Scientist: How does a binder hold a helical surface where acidic side chains, which favor water, lie beside greasy ones, which favor burial? That is the problem posed by this site on an anti-sigma factor from Nocardioides.

The target sequence is MTTLDDRSPAATTTAQVRMSVPADSAFVYVLRSTAASMAARLDFTLDDIEDLRIAVGEAAALLVASATPGADLECTFAVTPGEVNVTLSTPSDVPLAVVTDSFAWQVLTTLTTSCTSTHDAGFAVVNLQVNSILPPEPQGTVA

The starting binder, a nanobody, is DVQLVESGGGLVQPGGSLRLSCAASESINHSTPYAWYRQGPGEQRELVAVIFSKGRVAYADSVKGRFTISRDNAKNMVYLLMSNLRPEDTAVYYCNRFSDEPWGQGTQVTVSS

The predicted pose of the binder on its target:
Amino acid sequence: MTTLDDRSPAATTTAQVRMSVPADSAFVYVLRSTAASMAARLDFTLDDIEDLRIAVGEAAALLVASATPGADLECTFAVTPGEVNVTLSTPSDVPLAVVTDSFAWQVLTTLTTSCTSTHDAGFAVVNLQVNSILPPEPQGTVA
Amino acid sequence: DVQLVESGGGLVQPGGSLRLSCAASESINHSTPYAWYRQGPGEQRELVAVIFSKGRVAYADSVKGRFTISRDNAKNMVYLLMSNLRPEDTAVYYCNRFSDEPWGQGTQVTVSS
């Protein structure tokens, strides 16, 4: 778990933020704010930050709607240069096929580079990937 | 805080076209998503189209290929161009910031022969 593989030095650093909130719409703003903060460190444009915030909010809302009563929503933000990966999960008995037929899912596929959903072992899981491959307005890294 | 006023509705025959307009009281920020919703008689309000940053859009399956959402930030306007209209498109149409409240009065679209 502390083993470092340095075969890709330009992309070997991955930072993670893990958090748990109640699966309740009142707490979704915490996830959106964290997403914006993580993206701001990666020279994401203001548009990209807003798109990511919206995508995280929609994904969280989908999971809150399907969560078992009293469940928590687990979220992991993983960043590498130019890329944010967000994994959201919650205990759920509802098949995500019903959720992925929704307009909210179309919003996710529109705003993200990749999004997937699974339902496994009593958990509903959504994975989002957003890449900042569009030209950033400023050079955000200072040497 | 931003007031949004819908207009452009009316009576149109099946297969016809209409352009709905949404006037904002303040400058439209291109990063802020705007959406069109509709509510048919006795139905719940449903999301029809959304416009996001960089001109990306999403549509309900029932209108994909027939409706086009757009915006003009210089004029503080959001539009919904509706083509090949069908009787089931009959509804009051509302414009709002995506996932926001409250709602304006909307604009009635009636598709009838």
């Amino acid at each position: 778990m502390t083993t470092l593989d340095d075969r890709s030095p330009a992309a070997t650093t991955t930072a993670q933020v893990r958090m748990s909130v109640p699966a309740d719409s009142a707490f979704v703003y915490v996830l959106r704010s964290t997403a914006a903060s993580m993206a701001a460190r990666l020279d994401f444009t203001l548009d990209d930050i807003e798109d990511l915030r919206i995508a995280v909010g929609e994904a969280a809302a989908l999971l809150v709607a399907s969560a078992t009563p009293g469940a928590d929503l687990e979220c992991t933000f993983a960043v590498t240069p130019g890329e944010v990966n967000v994994t959201l999960s919650t205990p759920s008995d509802v098949p995500l096929a019903v959720v992925t037929d929704s307009f909210a899912w179309q919003v996710l596929t529109t705003l993200t580079t990749s999004c997937t959903s699974t339902h496994d072992a009593g958990f509903a899981v959504v994975n989002l990937q957003v890449n900042s491959i569009l030209p950033p307005e400023p050079q955000g890294t200072v040497a | 805080d931003v007031q949004l006023v819908e207009s452009g509705g009316g009576l149109v025959q099946p297969g016809g076209s209409l352009r709905l307009s949404c006037a904002a009281s303040e400058s439209i920020n291109h990063s802020t998503p705007y959406a069109w919703y509709r509510q048919g008689p006795g139905e719940q309000r449903e999301l029809v189209a959304v416009i996001f940053s960089k001109g990306r859009v999403a549509y309900a399956d029932s209108v994909k290929g027939r409706f086009t959402i757009s915006r003009d930030n210089a004029k503080n306007m959001v539009y919904l161009l509706m083509s090949n209209l069908r009787p089931e498109d009959t509804a009051v149409y509302y414009c709002n910031r995506f996932s926001d409240e409250p709602w304006g009065q909307g604009t009635q679209v009636t598709v009838s022969s």

Colleague: Every structure and binding effect here is a computational prediction, with no experimental measurement behind it. Numbering runs sequentially along each chain, without an antibody scheme. Each mutant is compared with the baseline, the best design so far.

Scientist: Take P33->S, in the binder's CDR1. Is that mutant predicted to be a weaker or stronger partner for the target?

Colleague: Stronger, it appears, and it becomes the baseline. The proline rests against target I54, whereas serine lies against target E50 and hydrogen-bonds to it through the backbone. Proline has no backbone NH, so restoring that donor plausibly suits an acidic neighbor. Nearby, binder S31 reaches target L46, binder S53 moves its hydrogen bond from target D51 to D47, and binder K54 gains a salt bridge to D51.

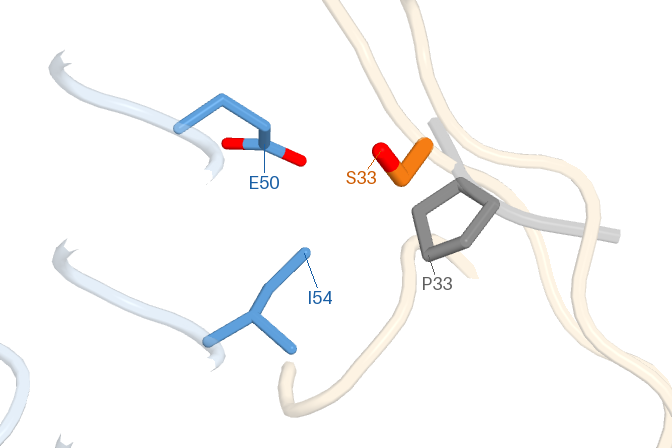
P33->S near target E50 and I54, with the old side chain gray, the new one orange and target residues blue. In every panel, a dashed line is a polar contact in that particular model; only those that persist from model to model count as bonds in the text.

Scientist: Does Y59->I, in CDR2, reduce the binder's predicted affinity?

Colleague: Yes, it reduces it. Tyrosine and isoleucine alike only graze target F103 and Q106, so the contacts don't explain the loss.

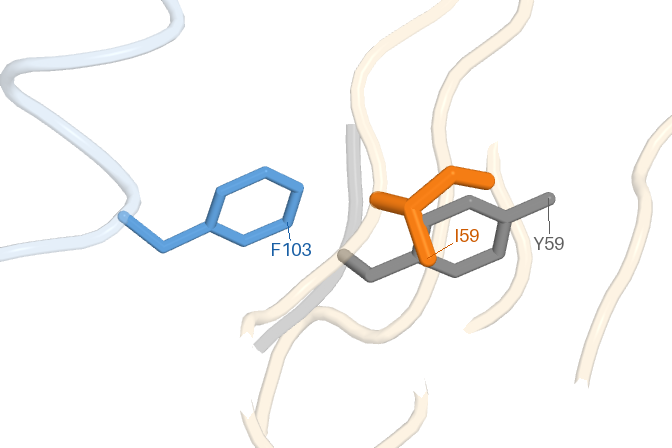
Y59->I with target F103.

Scientist: Say whether K54->L, also in CDR2, is expected to hurt or help binding.

Colleague: It hurts badly in the prediction. The lysine lies along target D47 and forms salt bridges with D48 and D51. Leucine keeps the contact with D47 but has no charge to offer, which probably leaves that acidic cluster poorly compensated.

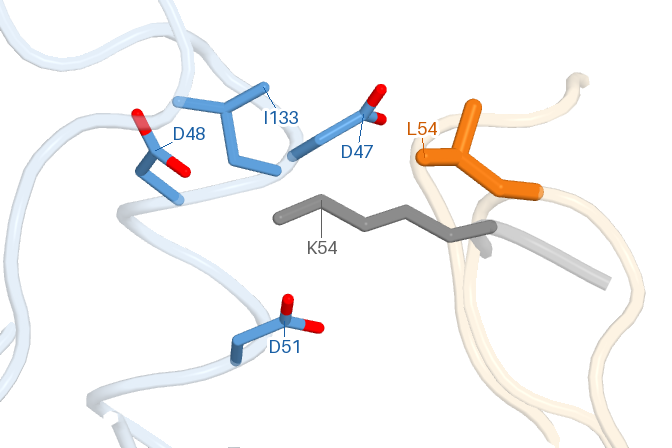
K54->L with target D47, D48, D51 and I133.

Scientist: In CDR3, does F98->L make a weaker or stronger partner in the model?

Colleague: Weaker, it appears. The phenylalanine covers target I54, E58 and V107, and its backbone hydrogen-bonds to target R53. Leucine retains only I54. Binder T32 gains a hydrogen bond to target E50, but binder S33 and S53 lose theirs, and S31 leaves target L46. The smaller side chain may seat the whole binder less well.

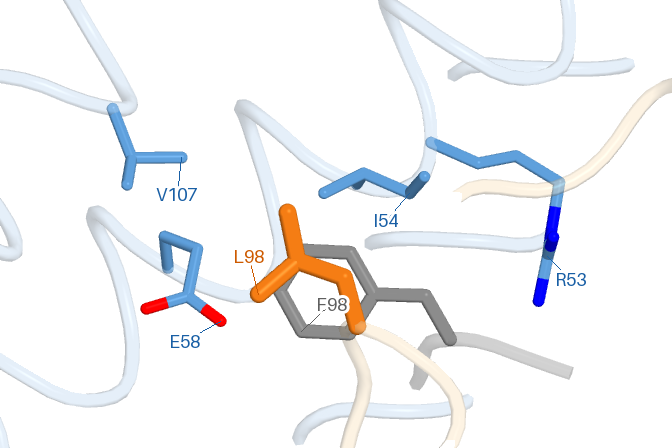
F98->L with target R53, I54, E58 and V107.

Scientist: Does R56->A, in CDR2, reduce the computed affinity?

Colleague: No, it raises it, and the substitution joins S33 in the baseline. The arginine leans on target T110, while alanine makes no lasting contact, so the contacts alone don't account for the gain. The arginine's salt bridge to target D51 in the starting design is already absent by this stage. Perhaps a long, charged side chain without a partner costs more to confine than it returns.

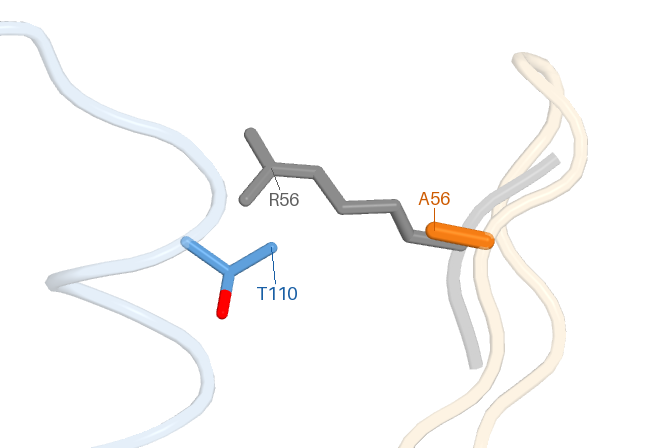
R56->A with target T110.

Scientist: Tell me whether S99->Q, in CDR3, should hurt or help.

Colleague: Neither, by the prediction, so serine stays. It only skims target R32 and R53, while glutamine lies against target I54 and hydrogen-bonds to that residue's backbone and to E58. Binder F52 and F98 also gain packing. However, binder R97 and F98 lose their backbone hydrogen bonds to target R53, and binder D100 loses its salt bridge to target R32. The gains and losses seem to cancel.

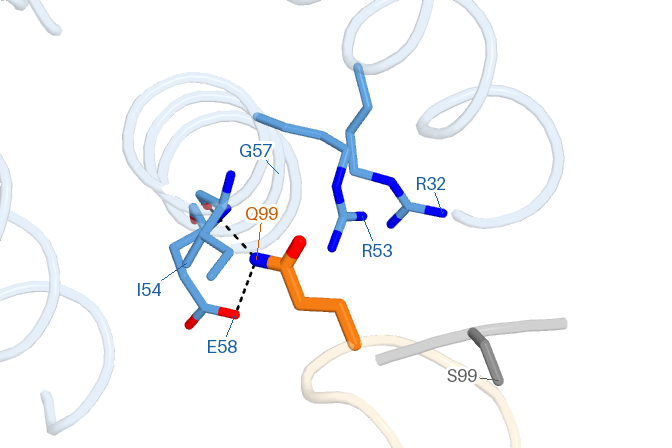
S99->Q, with the old binder laid onto the new pose, near target R32, R53, I54 and E58.

Scientist: Is the F98->Y mutant modelled as a weaker or stronger partner?

Colleague: Much weaker, it appears. Tyrosine preserves phenylalanine's contacts with target R53, I54 and E58 and adds a hydrogen bond to E58. Binder S33 gains packing on target E50, but the salt bridge from binder D100 to target R32 disappears. The hydroxyl may be costly to strip of water or may displace the loop, though the contacts hardly explain so large a drop.

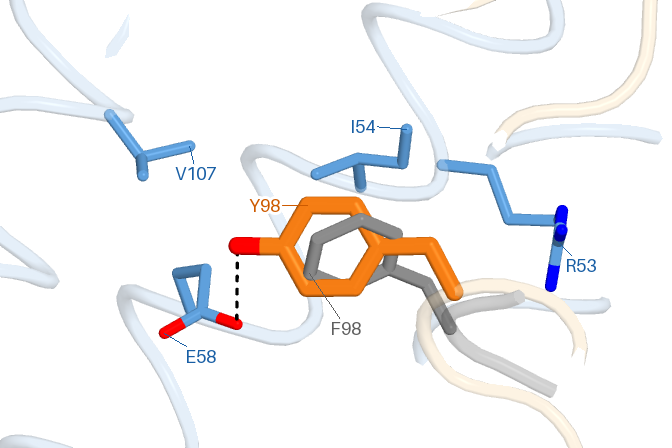
F98->Y with target R53, I54, E58 and V107.

Scientist: Back in CDR2, does A58->Y reduce the predicted affinity?

Colleague: Yes, it does. Alanine touches target F103, and tyrosine keeps that contact while adding packing and a hydrogen bond with target T110. The extra contacts don't reveal the penalty, but a long, rigid ring with a polar tip may fit awkwardly here.

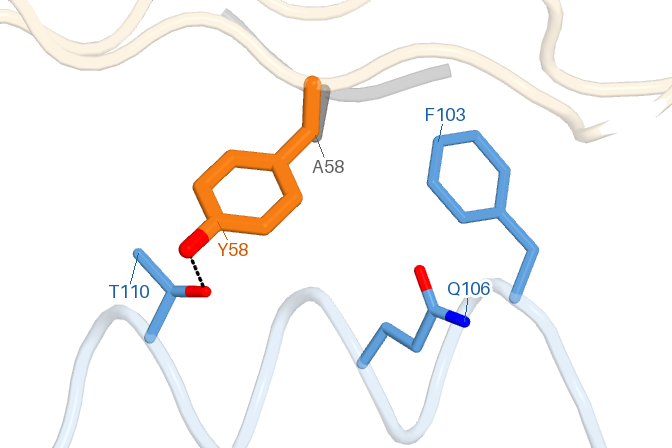
A58->Y with target F103, Q106 and T110.

Scientist: And is A58->L expected to hurt or help?

Colleague: It is expected to help, so L58 enters the baseline alongside S33 and A56. Where alanine meets only target F103, leucine also reaches Q106 and V107. Comparing it with tyrosine suggests that this largely nonpolar patch has room for a moderate aliphatic side chain, and that shape matters as well as size.

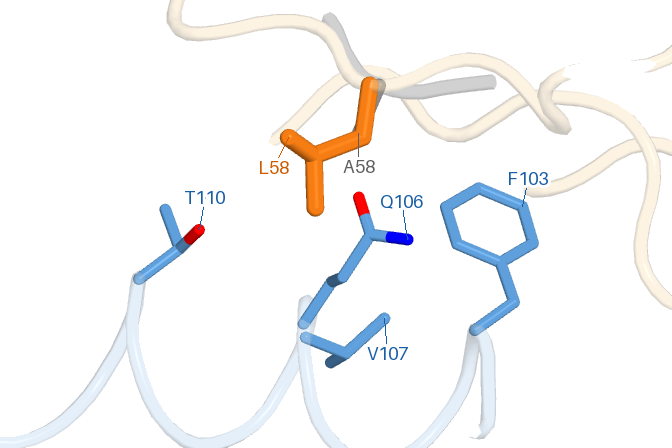
A58->L with target F103, Q106, V107 and T110.

Scientist: With L58 in place, is F98->Y a weaker or stronger partner in the prediction?

Colleague: Weaker, it appears, though the drop is smaller than before. Tyrosine again hydrogen-bonds to target E58 and now reaches V107, while binder F52 picks up target I54. But the backbone hydrogen bonds from binder positions 97 and 98 to target R53 are gone. Binder A60 also leaves target F103, and binder D100 leaves target Y29. In both backgrounds, the new bond to E58 comes with losses elsewhere in CDR3.

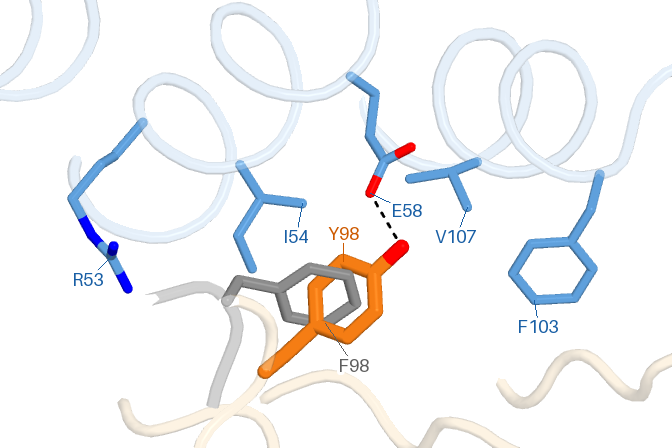
F98->Y with target R53, I54, E58, F103 and V107.

Scientist: Does H30->K, in CDR1, lower the modelled affinity?

Colleague: No, it leaves it about as is, and histidine stays. Neither side chain holds a contact with the target. A positive charge seems to offer little without an acidic partner in reach.

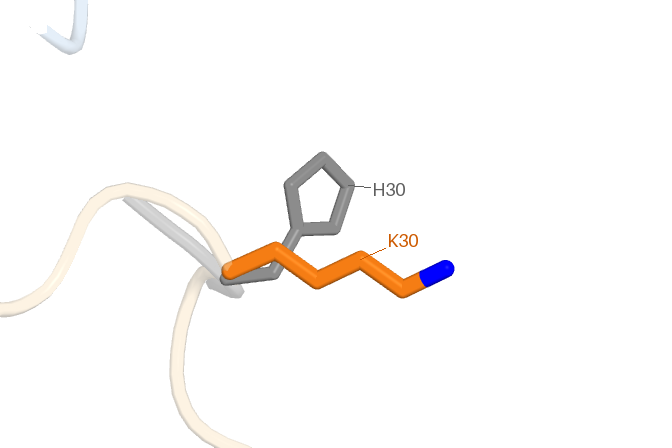
H30->K, with no target residue close enough to be drawn.

Scientist: Say whether F98->M is predicted to hurt or help.

Colleague: It is predicted to hurt a great deal. Methionine still lies against target I54 and E58, but the backbone hydrogen bonds from binder positions 97 and 98 to target R53 vanish, as does the bond from binder S53 to target D47. Taken with leucine and tyrosine, this suggests that the position needs a flat, wholly nonpolar ring to keep the surrounding contacts aligned.

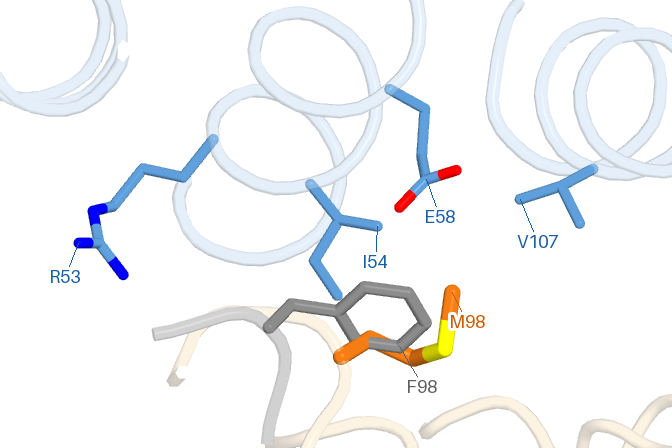
F98->M with target R53, I54, E58 and V107.

Scientist: Does S31->P, in CDR1, give a weaker or stronger partner?

Colleague: Apparently neither, according to the model, so the baseline stands. Serine sits against target L46 and D47 and hydrogen-bonds to D47. Proline keeps the packing without the bond, which suggests that the bond contributes little net strength.

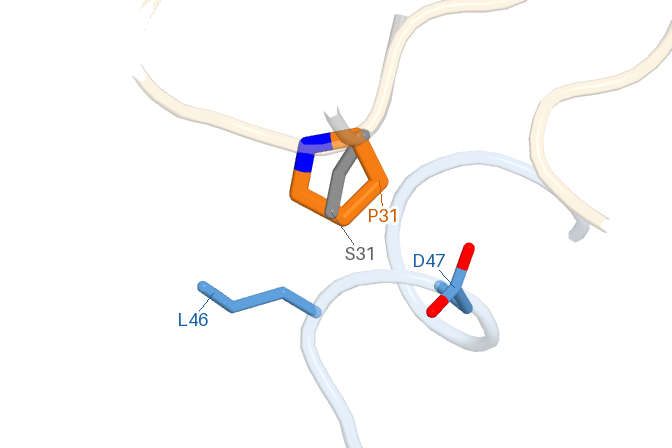
S31->P with target L46 and D47.

Scientist: Does S31->N reduce the expected affinity?

Colleague: No, the prediction is essentially unchanged, and serine is retained. Asparagine keeps the contact with target L46 and the hydrogen bond to D47, but no longer packs against D47. The position seems tolerant of different compact side chains.

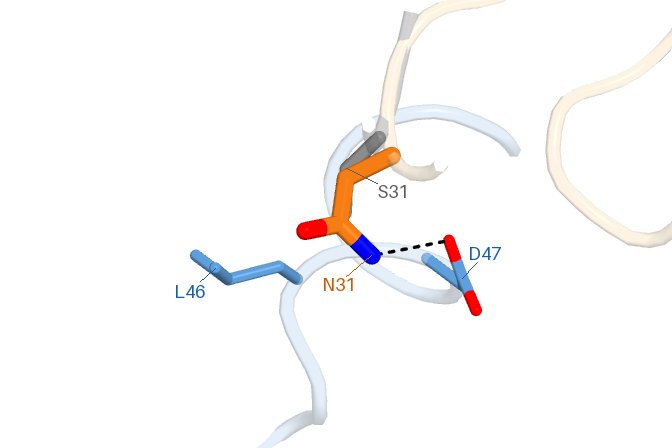
S31->N with target L46 and D47.

Scientist: Would S33->P, restoring the original residue, hurt or help the computed binding?

Colleague: It hurts severely in the prediction. Proline returns to target I54 and gives up the backbone hydrogen bond to E50. Binder F98 gains target V107, but it and binder R97 lose their backbone bonds to target R53, and binder D100 leaves target Y29. The result agrees with the forward substitution and supports a need for a free NH here, although proline's constraint on loop shape could also matter.

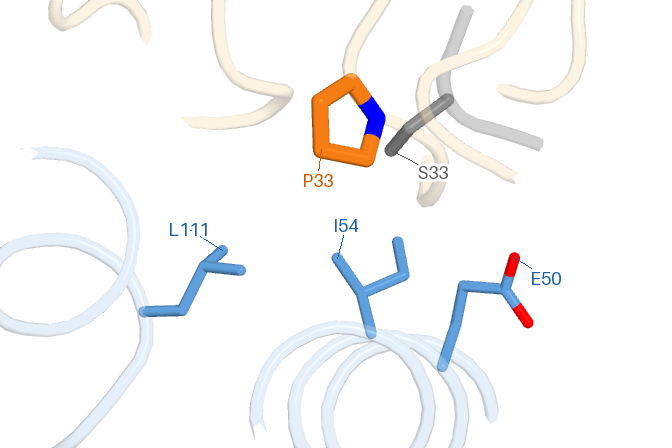
S33->P with target E50, I54 and L111.

Scientist: Which design comes out best overall?

Colleague: The one carrying P33->S + R56->A + A58->L. It is predicted to bind far better than the starting nanobody, with a confidently modelled interface.

Its sequence is DVQLVESGGGLVQPGGSLRLSCAASESINHSTSYAWYRQGPGEQRELVAVIFSKGAVLYADSVKGRFTISRDNAKNMVYLLMSNLRPEDTAVYYCNRFSDEPWGQGTQVTVSS

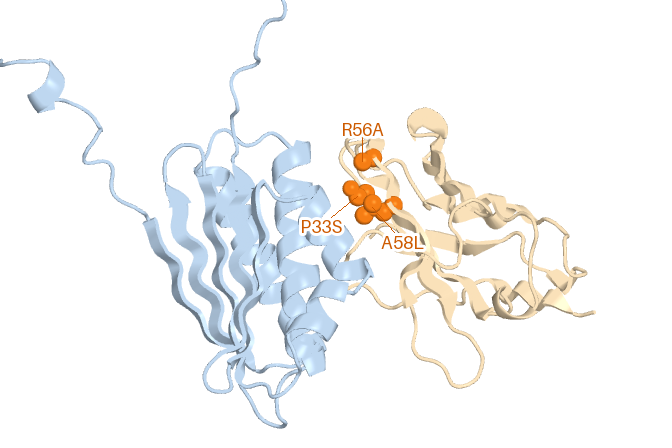
The whole final complex, with the target pale blue, the binder pale orange and side chains that differ from the start as orange spheres.

Scientist: So what does this target want from a binder?

Colleague: On the acidic side, the predictions favor a positive charge at binder position 54, paired with target D48 and D51, and serine at 33, its backbone bonded to target E50. On the greasy side, they favor leucine at binder 58 against target F103, Q106 and V107, and phenylalanine at 98 over target I54 and E58. Alanine is preferred to arginine at binder 56, and tyrosine to isoleucine at 59, while 30, 31 and 99 tolerate the substitutions tried.

Other contacts appear in the final model but are not probed by substitution. Binder F52 covers target V107, T110 and L111, binder L47 and A60 meet target F103, and binder S53 bonds to target D47. In CDR3, the backbone of R97 holds target R53, and D100 pairs with target R32.

The predictions argue against proline at binder 33, leucine in place of the charge at 54, tyrosine at 58, and leucine, methionine or tyrosine at 98. They also give no reason to add a hydrogen bond if it unsettles the contacts around it.